The target is an OB domain-containing protein from Thermococci, a class of archaea.

Target sequence: MKKRLPATRVYIRDILEGFFVRSEGDFEPNYLITRDARKIYRAKIVGTVVREPVIAEDETYGKFQVDDGTGVIWVLGFRDDTKFAKLVKKGDLVQIIGKIAEWRDDKQILVEGVAKVHPNMWILHRYEALKEKVEHVKKARIAFELYNQYGITAKARVIAKNKGIPEELLETIDELYAIMMEQRASLEEPVEEFIEEELDEGREENEELERAKKDILELLRNKKTALSRKYILKKLGDKYDEETIEDALAELLVDGEIYEPEAGYYKLLE

The site of interest is a group of strands and their neighbouring loops. The binder is a helical, 76-residue miniprotein that begins with no reliable placement on the target.

Starting sequence: NAEELTKEDLKEYSKRFRNAGSDEEIRRIKEELLEKFGGGDEELLADKIEKVENENEDDQELQDAVMWVPYVVYFK

A model of the two together, with the target as the first chain:
Amino acid sequence: MKKRLPATRVYIRDILEGFFVRSEGDFEPNYLITRDARKIYRAKIVGTVVREPVIAEDETYGKFQVDDGTGVIWVLGFRDDTKFAKLVKKGDLVQIIGKIAEWRDDKQILVEGVAKVHPNMWILHRYEALKEKVEHVKKARIAFELYNQYGITAKARVIAKNKGIPEELLETIDELYAIMMEQRASLEEPVEEFIEEELDEGREENEELERAKKDILELLRNKKTALSRKYILKKLGDKYDEETIEDALAELLVDGEIYEPEAGYYKLLE
Amino acid sequence: NAEELTKEDLKEYSKRFRNAGSDEEIRRIKEELLEKFGGGDEELLADKIEKVENENEDDQELQDAVMWVPYVVYFK
Repeated sequence: MKKRLPATRVYIRDILEGFFVRSEGDFEPNYLITRDARKIYRAKIVGTVVREPVIAEDETYGKFQVDDGTGVIWVLGFRDDTKFAKLVKKGDLVQIIGKIAEWRDDKQILVEGVAKVHPNMWILHRYEALKEKVEHVKKARIAFELYNQYGITAKARVIAKNKGIPEELLETIDELYAIMMEQRASLEEPVEEFIEEELDEGREENEELERAKKDILELLRNKKTALSRKYILKKLGDKYDEETIEDALAELLVDGEIYEPEAGYYKLLE
Repeated sequence: NAEELTKEDLKEYSKRFRNAGSDEEIRRIKEELLEKFGGGDEELLADKIEKVENENEDDQELQDAVMWVPYVVYFK
């Protein structure tokens, strides 16, 4: 698939405690349903590489393990994606994008993008993941409460839709309930509180990072040629510190919006 | 009619999957593996792979080879 579905910012624990679903169609992507009813095709995580990568002698296979403080997960690369395991080493702080897979109840990420990042990206990712989770849970809680009151019925769905709950979310919640009833698993309650100071600090850092990403893309768009890291730092260094620019470049690379045709040179991915 | 799966079989198929040049080639190899050892039943094939994996916990090459299973058995 050339055009990728958006990645969902998540904690590793959300992946590990979720339910992997193998799609019935031959060309339909597999996905994970989290216990708070998020449907995830692709995950974005940030964490520390906790053991040296293993790379097959013929370089057709590589794996490494990432710890984000909430859990530990294997990240696998096959064929061309083996290159991502070669980009990291034990101790690196990395941003990972990939698809979720499962074998014998062990979940893994099939890697699609990797970038080394600075520690402020850890804070930003945790903030963004928490913000997205809270926003999702506010909607999901309305539906959970309606289903608790009226049962999983057409009436409850009509009421939920009238309150603005998307049909897609209701379908995901229906699927989650079916899975949990079959497995006798309990629902995880939505997050009931968050630290206001962490959210404010993370919001400010996120806004600055997003501005830097936009400015980098504008700069690359205007030139239509590869630009060096030195040039980008010089043009934007008055607006952003070096670490912010480096993290913005890393995220743009992982998201697939830019690529690096030569070491230290960046170009729009077209 | 499904044949018994050995660790040597898994290592051989893992090598073939690693050297496949296209998704079509991967699908062809998957279909061969499924027919020969699973009799067309993906769940039976998965059970046989799991059995070999469990019986050979100290064979690191085999444990690495079966990391392919989610990619191959459920390949879309």

Every structure and binding effect described here is predicted by computation, not measured. Each round is compared with the best design so far, and its mutations are carried forward only where stated.

Round 1. Do E43R and K76E together hurt binding?

Result: Yes, they hurt predicted binding. Both reverse a charge on the binder, in helix 3 and the terminal loop respectively. Neither version docks convincingly, so contacts cannot explain the decline.

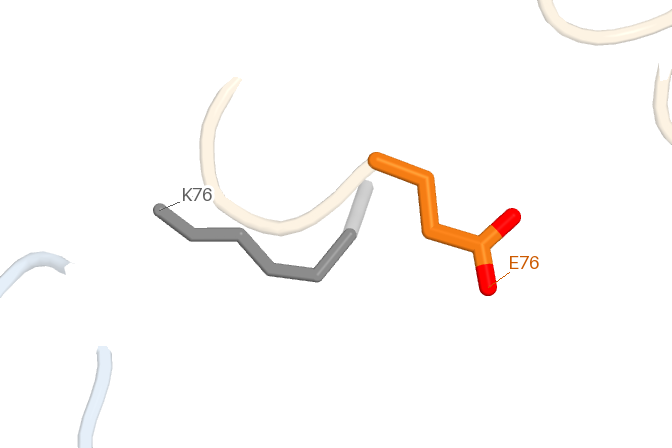
K76E, with no target residue near enough to draw; close-ups show old side chains in gray, new ones in orange and target residues in blue. Throughout, dashed lines are the polar contacts of just the one model drawn; the description keeps to bonds found in a majority of the models.

Round 2. What is the predicted binding consequence of V69Y?

Result: Decline. A small branched side chain in binder helix 4 becomes a large aromatic one, but placement remains uncertain, leaving the cause unknown.

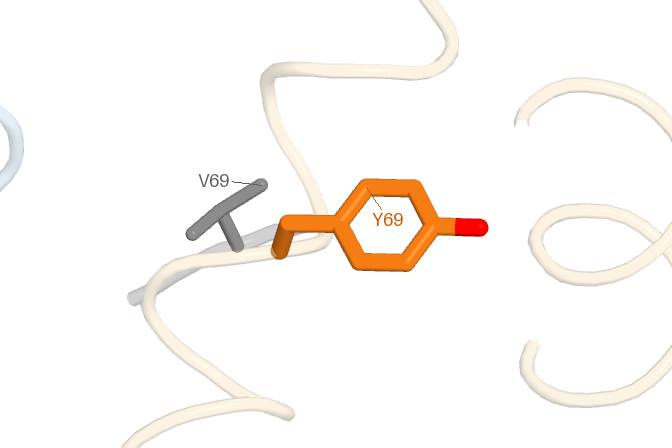
V69Y, with no target residue in drawing range.

Round 3. With D64V, does the binder become less sticky toward the target?

Result: Yes, it is modelled as less sticky. Helix 4 trades an acid for a hydrophobic side chain, with no dependable interface before or after.

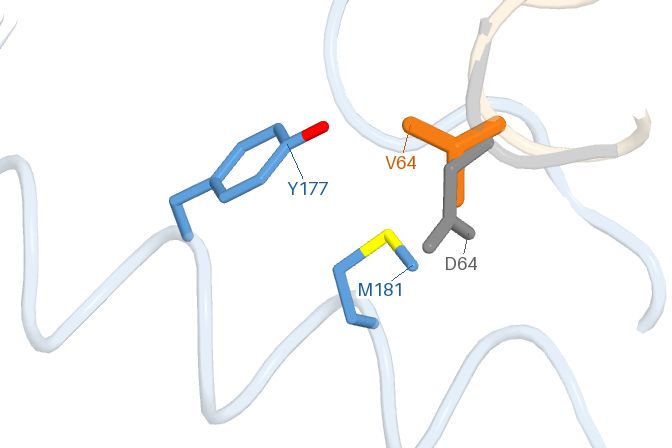
D64V, with target Tyr177 and Met181.

Round 4. Does R18L with A20R make a better, worse or equivalent binder?

Result: A worse binder, by prediction. The pair moves a positive charge from helix 1 into the following loop. There are still no trustworthy contacts to interpret.

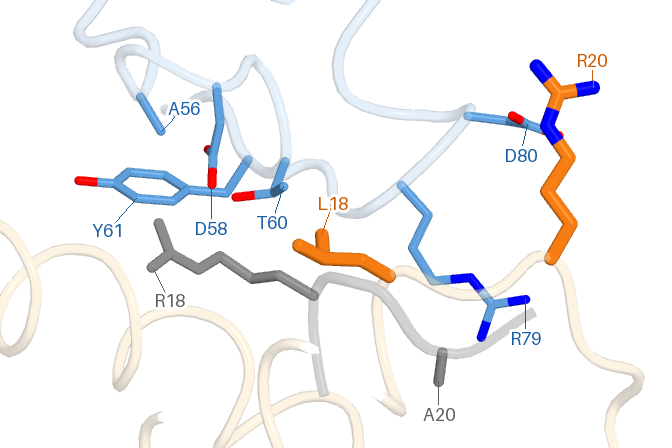
R18L and A20R, with target residues including Asp58, Thr60 and Arg79.

Round 5. What is the expected effect of F17L on binding?

Result: It is expected to have essentially no effect. This helix 1 position loses its ring but stays hydrophobic, and the binder's location remains unresolved.

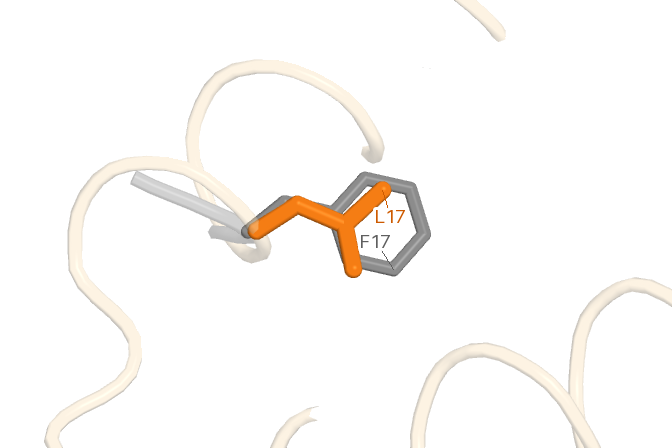
F17L, with no target residue close enough to show.

Round 6. Do W68F and P70V cost anything in binding?

Result: No, predicted binding gains greatly, and the binder now settles into a defined position. On its helix 4, Phe68 rests against target Thr60, Phe78 and Arg79, while Val70 meets target Trp103.

Proline lacks the backbone hydrogen that helices use for bonding, so valine may steady this helix, and phenylalanine may fit where tryptophan is too bulky. Neither mutation is tested alone, so they share the credit. Both are carried forward in the new best design so far.

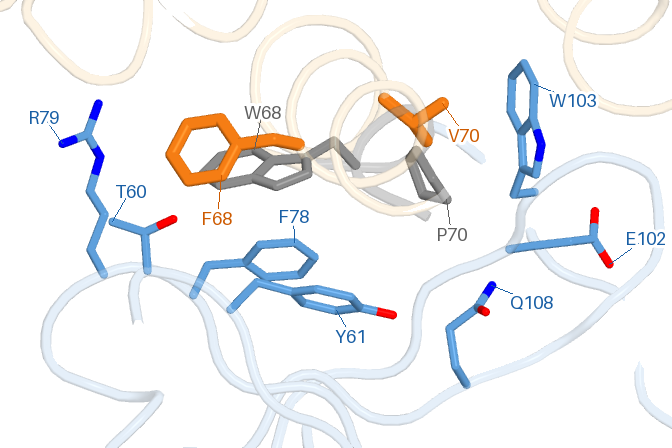
W68F and P70V, with target residues including Thr60, Phe78, Arg79 and Trp103.

Round 7. Does K51E hurt binding?

Result: No, predicted binding is essentially unchanged. Neither lysine nor glutamate at this helix 3 position keeps contact with the target, which probably explains why the charge reversal is tolerated.

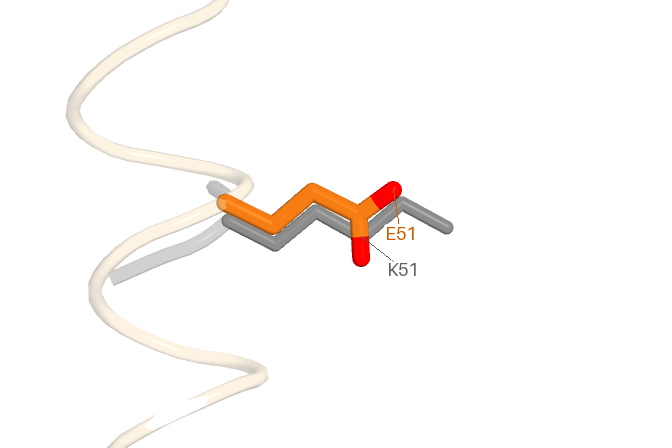
K51E, with no target residue near enough to draw.

Round 8. In brief, what is the predicted binding consequence of Y74E?

Result: Steep decline. Binder Tyr74, in helix 4, lies against target Trp103; with glutamate there, the binder no longer docks reliably. A charged group is presumably a poor substitute for a ring beside tryptophan's broad aromatic surface.

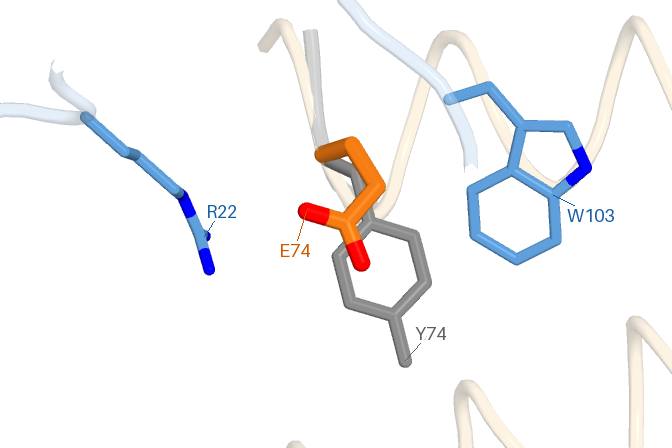
Y74E overlaid on the earlier placement, with target Arg22 and Trp103.

Round 9. With Y74M, does the binder become less sticky?

Result: Yes, it is predicted to be less sticky. Binder Met74 still lies against target Trp103, as tyrosine does. A flexible hydrophobic chain seems to replace only part of what the flat ring supplies.

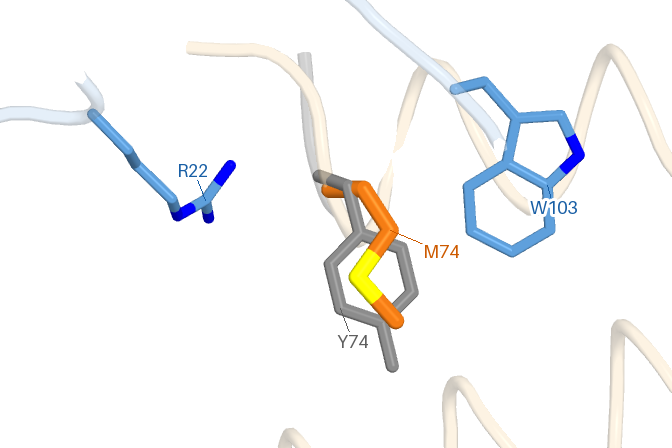
Y74M, with target Arg22 and Trp103.

Round 10. Is the R18S variant a better, worse or equivalent binder?

Result: Equivalent, as computed. Binder Arg18, in helix 1, packs and forms a salt bridge with target Asp58, whereas serine only grazes target Thr60 and Arg79. New packing may compensate: binder Asp64, Tyr71 and Phe75 reach target Ala56, Arg79 and Phe78, respectively.

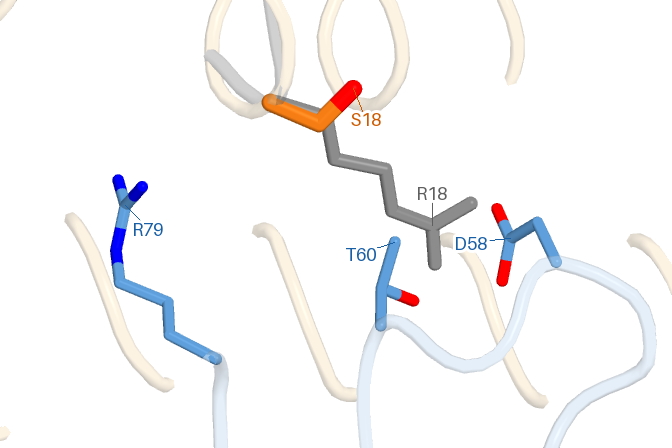
R18S, with target Asp58, Thr60 and Arg79.

Round 11. What is the expected effect of E42D with F75E?

Result: They are expected to diminish binding greatly. Binder Phe75, in helix 4, covers target Ala101, Glu102, Trp103 and Leu110; glutamate keeps only Leu110. In helix 3, shortening Glu42 removes a faint contact with target Arg22.

The binder shifts, and its Glu43 and Asp47 lose salt bridges to target Arg104, although its Glu53 gains one. An acid on a largely nonpolar patch is a plausible cause, but the mutations are not separated.

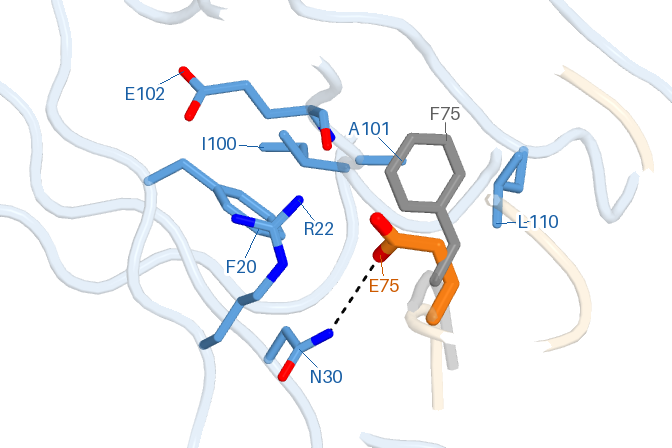
F75E, with target residues including Ala101, Glu102 and Leu110.

Round 12. Do Y71M and F75L cost anything in binding?

Result: Yes, much predicted binding is lost. In binder helix 4, Met71 keeps tyrosine's contact with target Phe78 and adds Leu110, while Leu75 holds target Ala101 and Leu110 but gives up Glu102 and Trp103. Binder Glu43 also loses its bridge to target Arg104. Both replacements are hydrophobic, suggesting that ring shape or size matters at one or both positions.

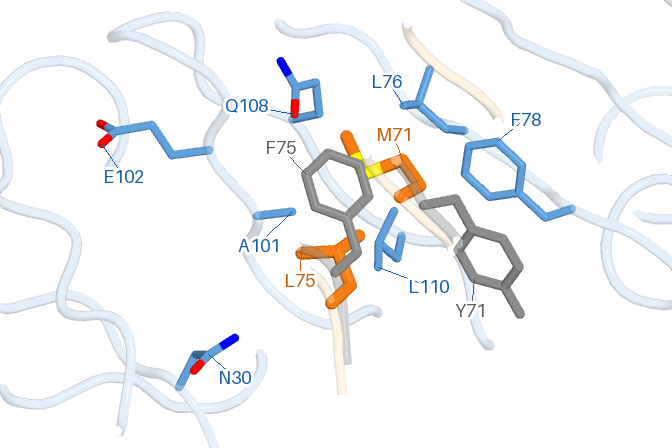
Y71M and F75L, with target residues including Phe78, Ala101 and Leu110.

Round 13. Does D47N hurt binding?

Result: No, modelled binding stays about the same. Neutralizing binder Asp47, in helix 3, removes its salt bridge with target Arg104. The binder's nearby Glu43 and Glu50 may be enough to satisfy that arginine.

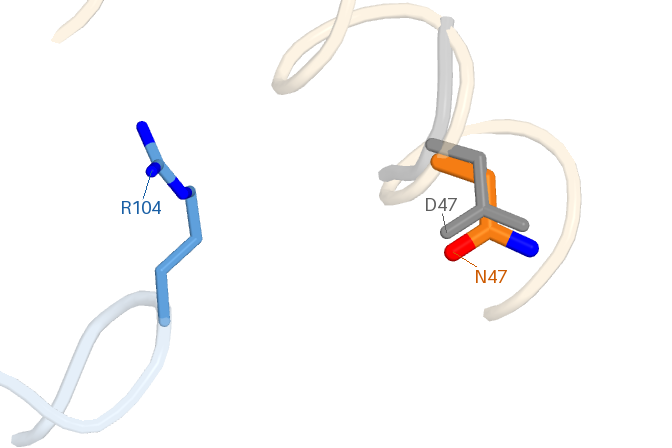
D47N, with target Arg104.

Round 14. In brief, what is the predicted binding consequence of E50L with Y74S?

Result: Severe decline, with no dependable placement left. The mutations remove binder Glu50, which packs and pairs its charge with target Arg104, and the binder ring that meets target Trp103. Rounds 8 and 9 suggest that losing Tyr74 contributes; the share due to E50L is unknown.

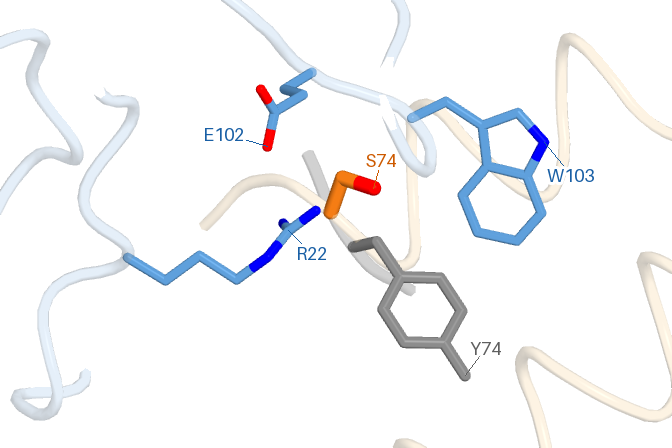
Y74S, with target Arg22, Glu102 and Trp103.

Round 15. With F68Y and F75K, does the binder become less sticky?

Result: No, it is predicted to be about equally sticky. Binder Tyr68 keeps packing against target Arg79 and hydrogen-bonds to it, but leaves Thr60 and Phe78. Binder Lys75 loses target Glu102 and Trp103, retains Ala101 and Leu110, and hydrogen-bonds to Gln108.

The binder also shifts, bringing its Met67 onto target Phe78. Lysine's long carbon stem and polar tip may offset the missing ring, though F68Y and the shift could also contribute.

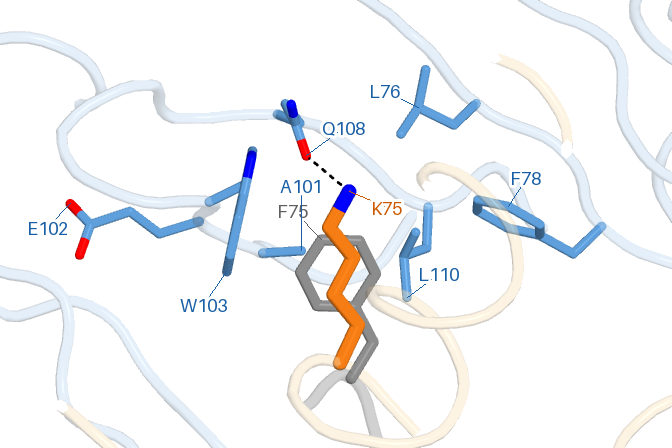
F75K, with target residues including Ala101, Gln108 and Leu110.

Round 16. Does E42V with Y71A make a better, worse or equivalent binder?

Result: A worse binder, by prediction. Binder Ala71 still touches target Phe78 but offers much less surface than tyrosine, and Val42 loses glutamate's light contact with target Arg22. Reduced packing is a likely cause, although neither mutation is isolated.

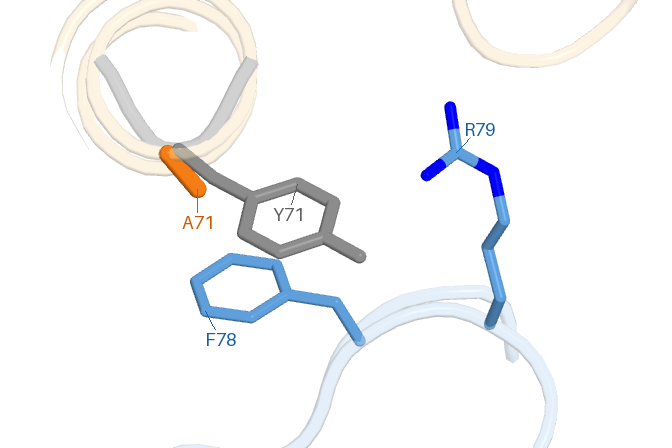
Y71A, with target Phe78 and Arg79.

Round 17. What is the expected effect of I26D on binding?

Result: It is expected to enhance binding. Binder Ile26, in helix 2, only brushes target Arg79, whereas aspartate forms a salt bridge with it. That pairing apparently outweighs the costs: binder Arg18 stops packing against target Asp58, and binder Lys76 loses hydrogen bonds to the backbone of target Ser23 and Gly25 and approaches the like-charged Arg79. I26D is carried forward.

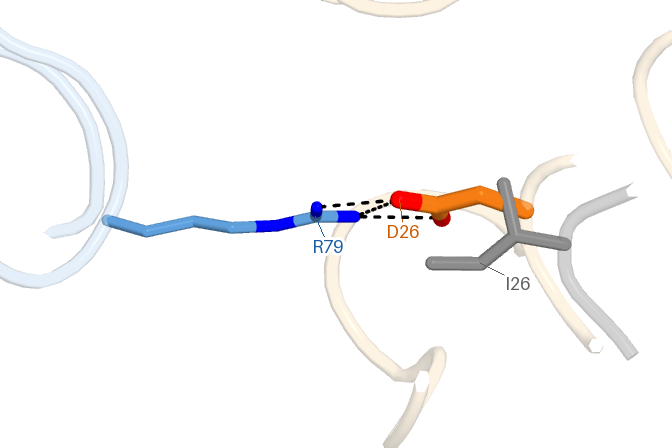
I26D, with target Arg79.

The overall best design combines I26D, W68F and P70V. It is predicted to bind far better than the start, through a confidently modelled interface.

Final sequence: NAEELTKEDLKEYSKRFRNAGSDEEDRRIKEELLEKFGGGDEELLADKIEKVENENEDDQELQDAVMFVVYVVYFK

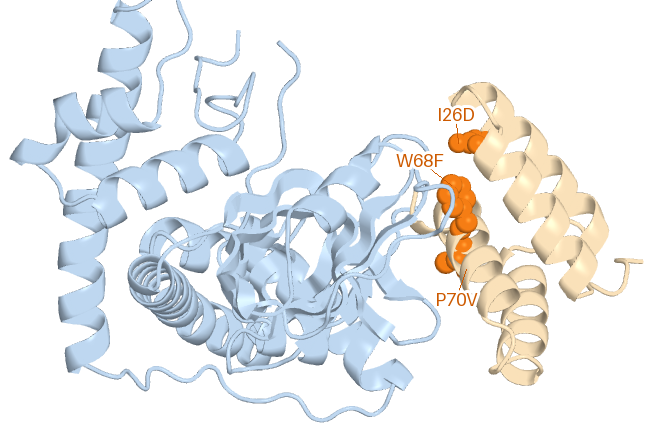
The final complex, with the target pale blue, the binder pale orange and the I26D, W68F and P70V side chains as orange spheres.

What does this target want from a binder? The predictions favor a hydrophobic, aromatic-rich face on helix 4. Binder Phe68 and Tyr71 cover target Phe78, binder Val70 and Tyr74 meet target Trp103, and binder Phe75 spans the patch around target Ala101 and Leu110. Support for a ring is most direct at position 74.

Around that core, the predictions favor acids facing the target's arginines, most clearly binder Asp26 opposite Arg79. Binder Glu42 pairs with target Arg22, and binder Glu43, Asp47 and Glu50 with target Arg104, although the Asp47 bridge appears dispensable.

They argue against replacing Tyr74 or restoring Trp68 and Pro70 together. Paired mutations also caution against shrinking Tyr71, placing an acid at 75, or removing the rings at both 71 and 75, while Lys75 is tolerated alongside Tyr68.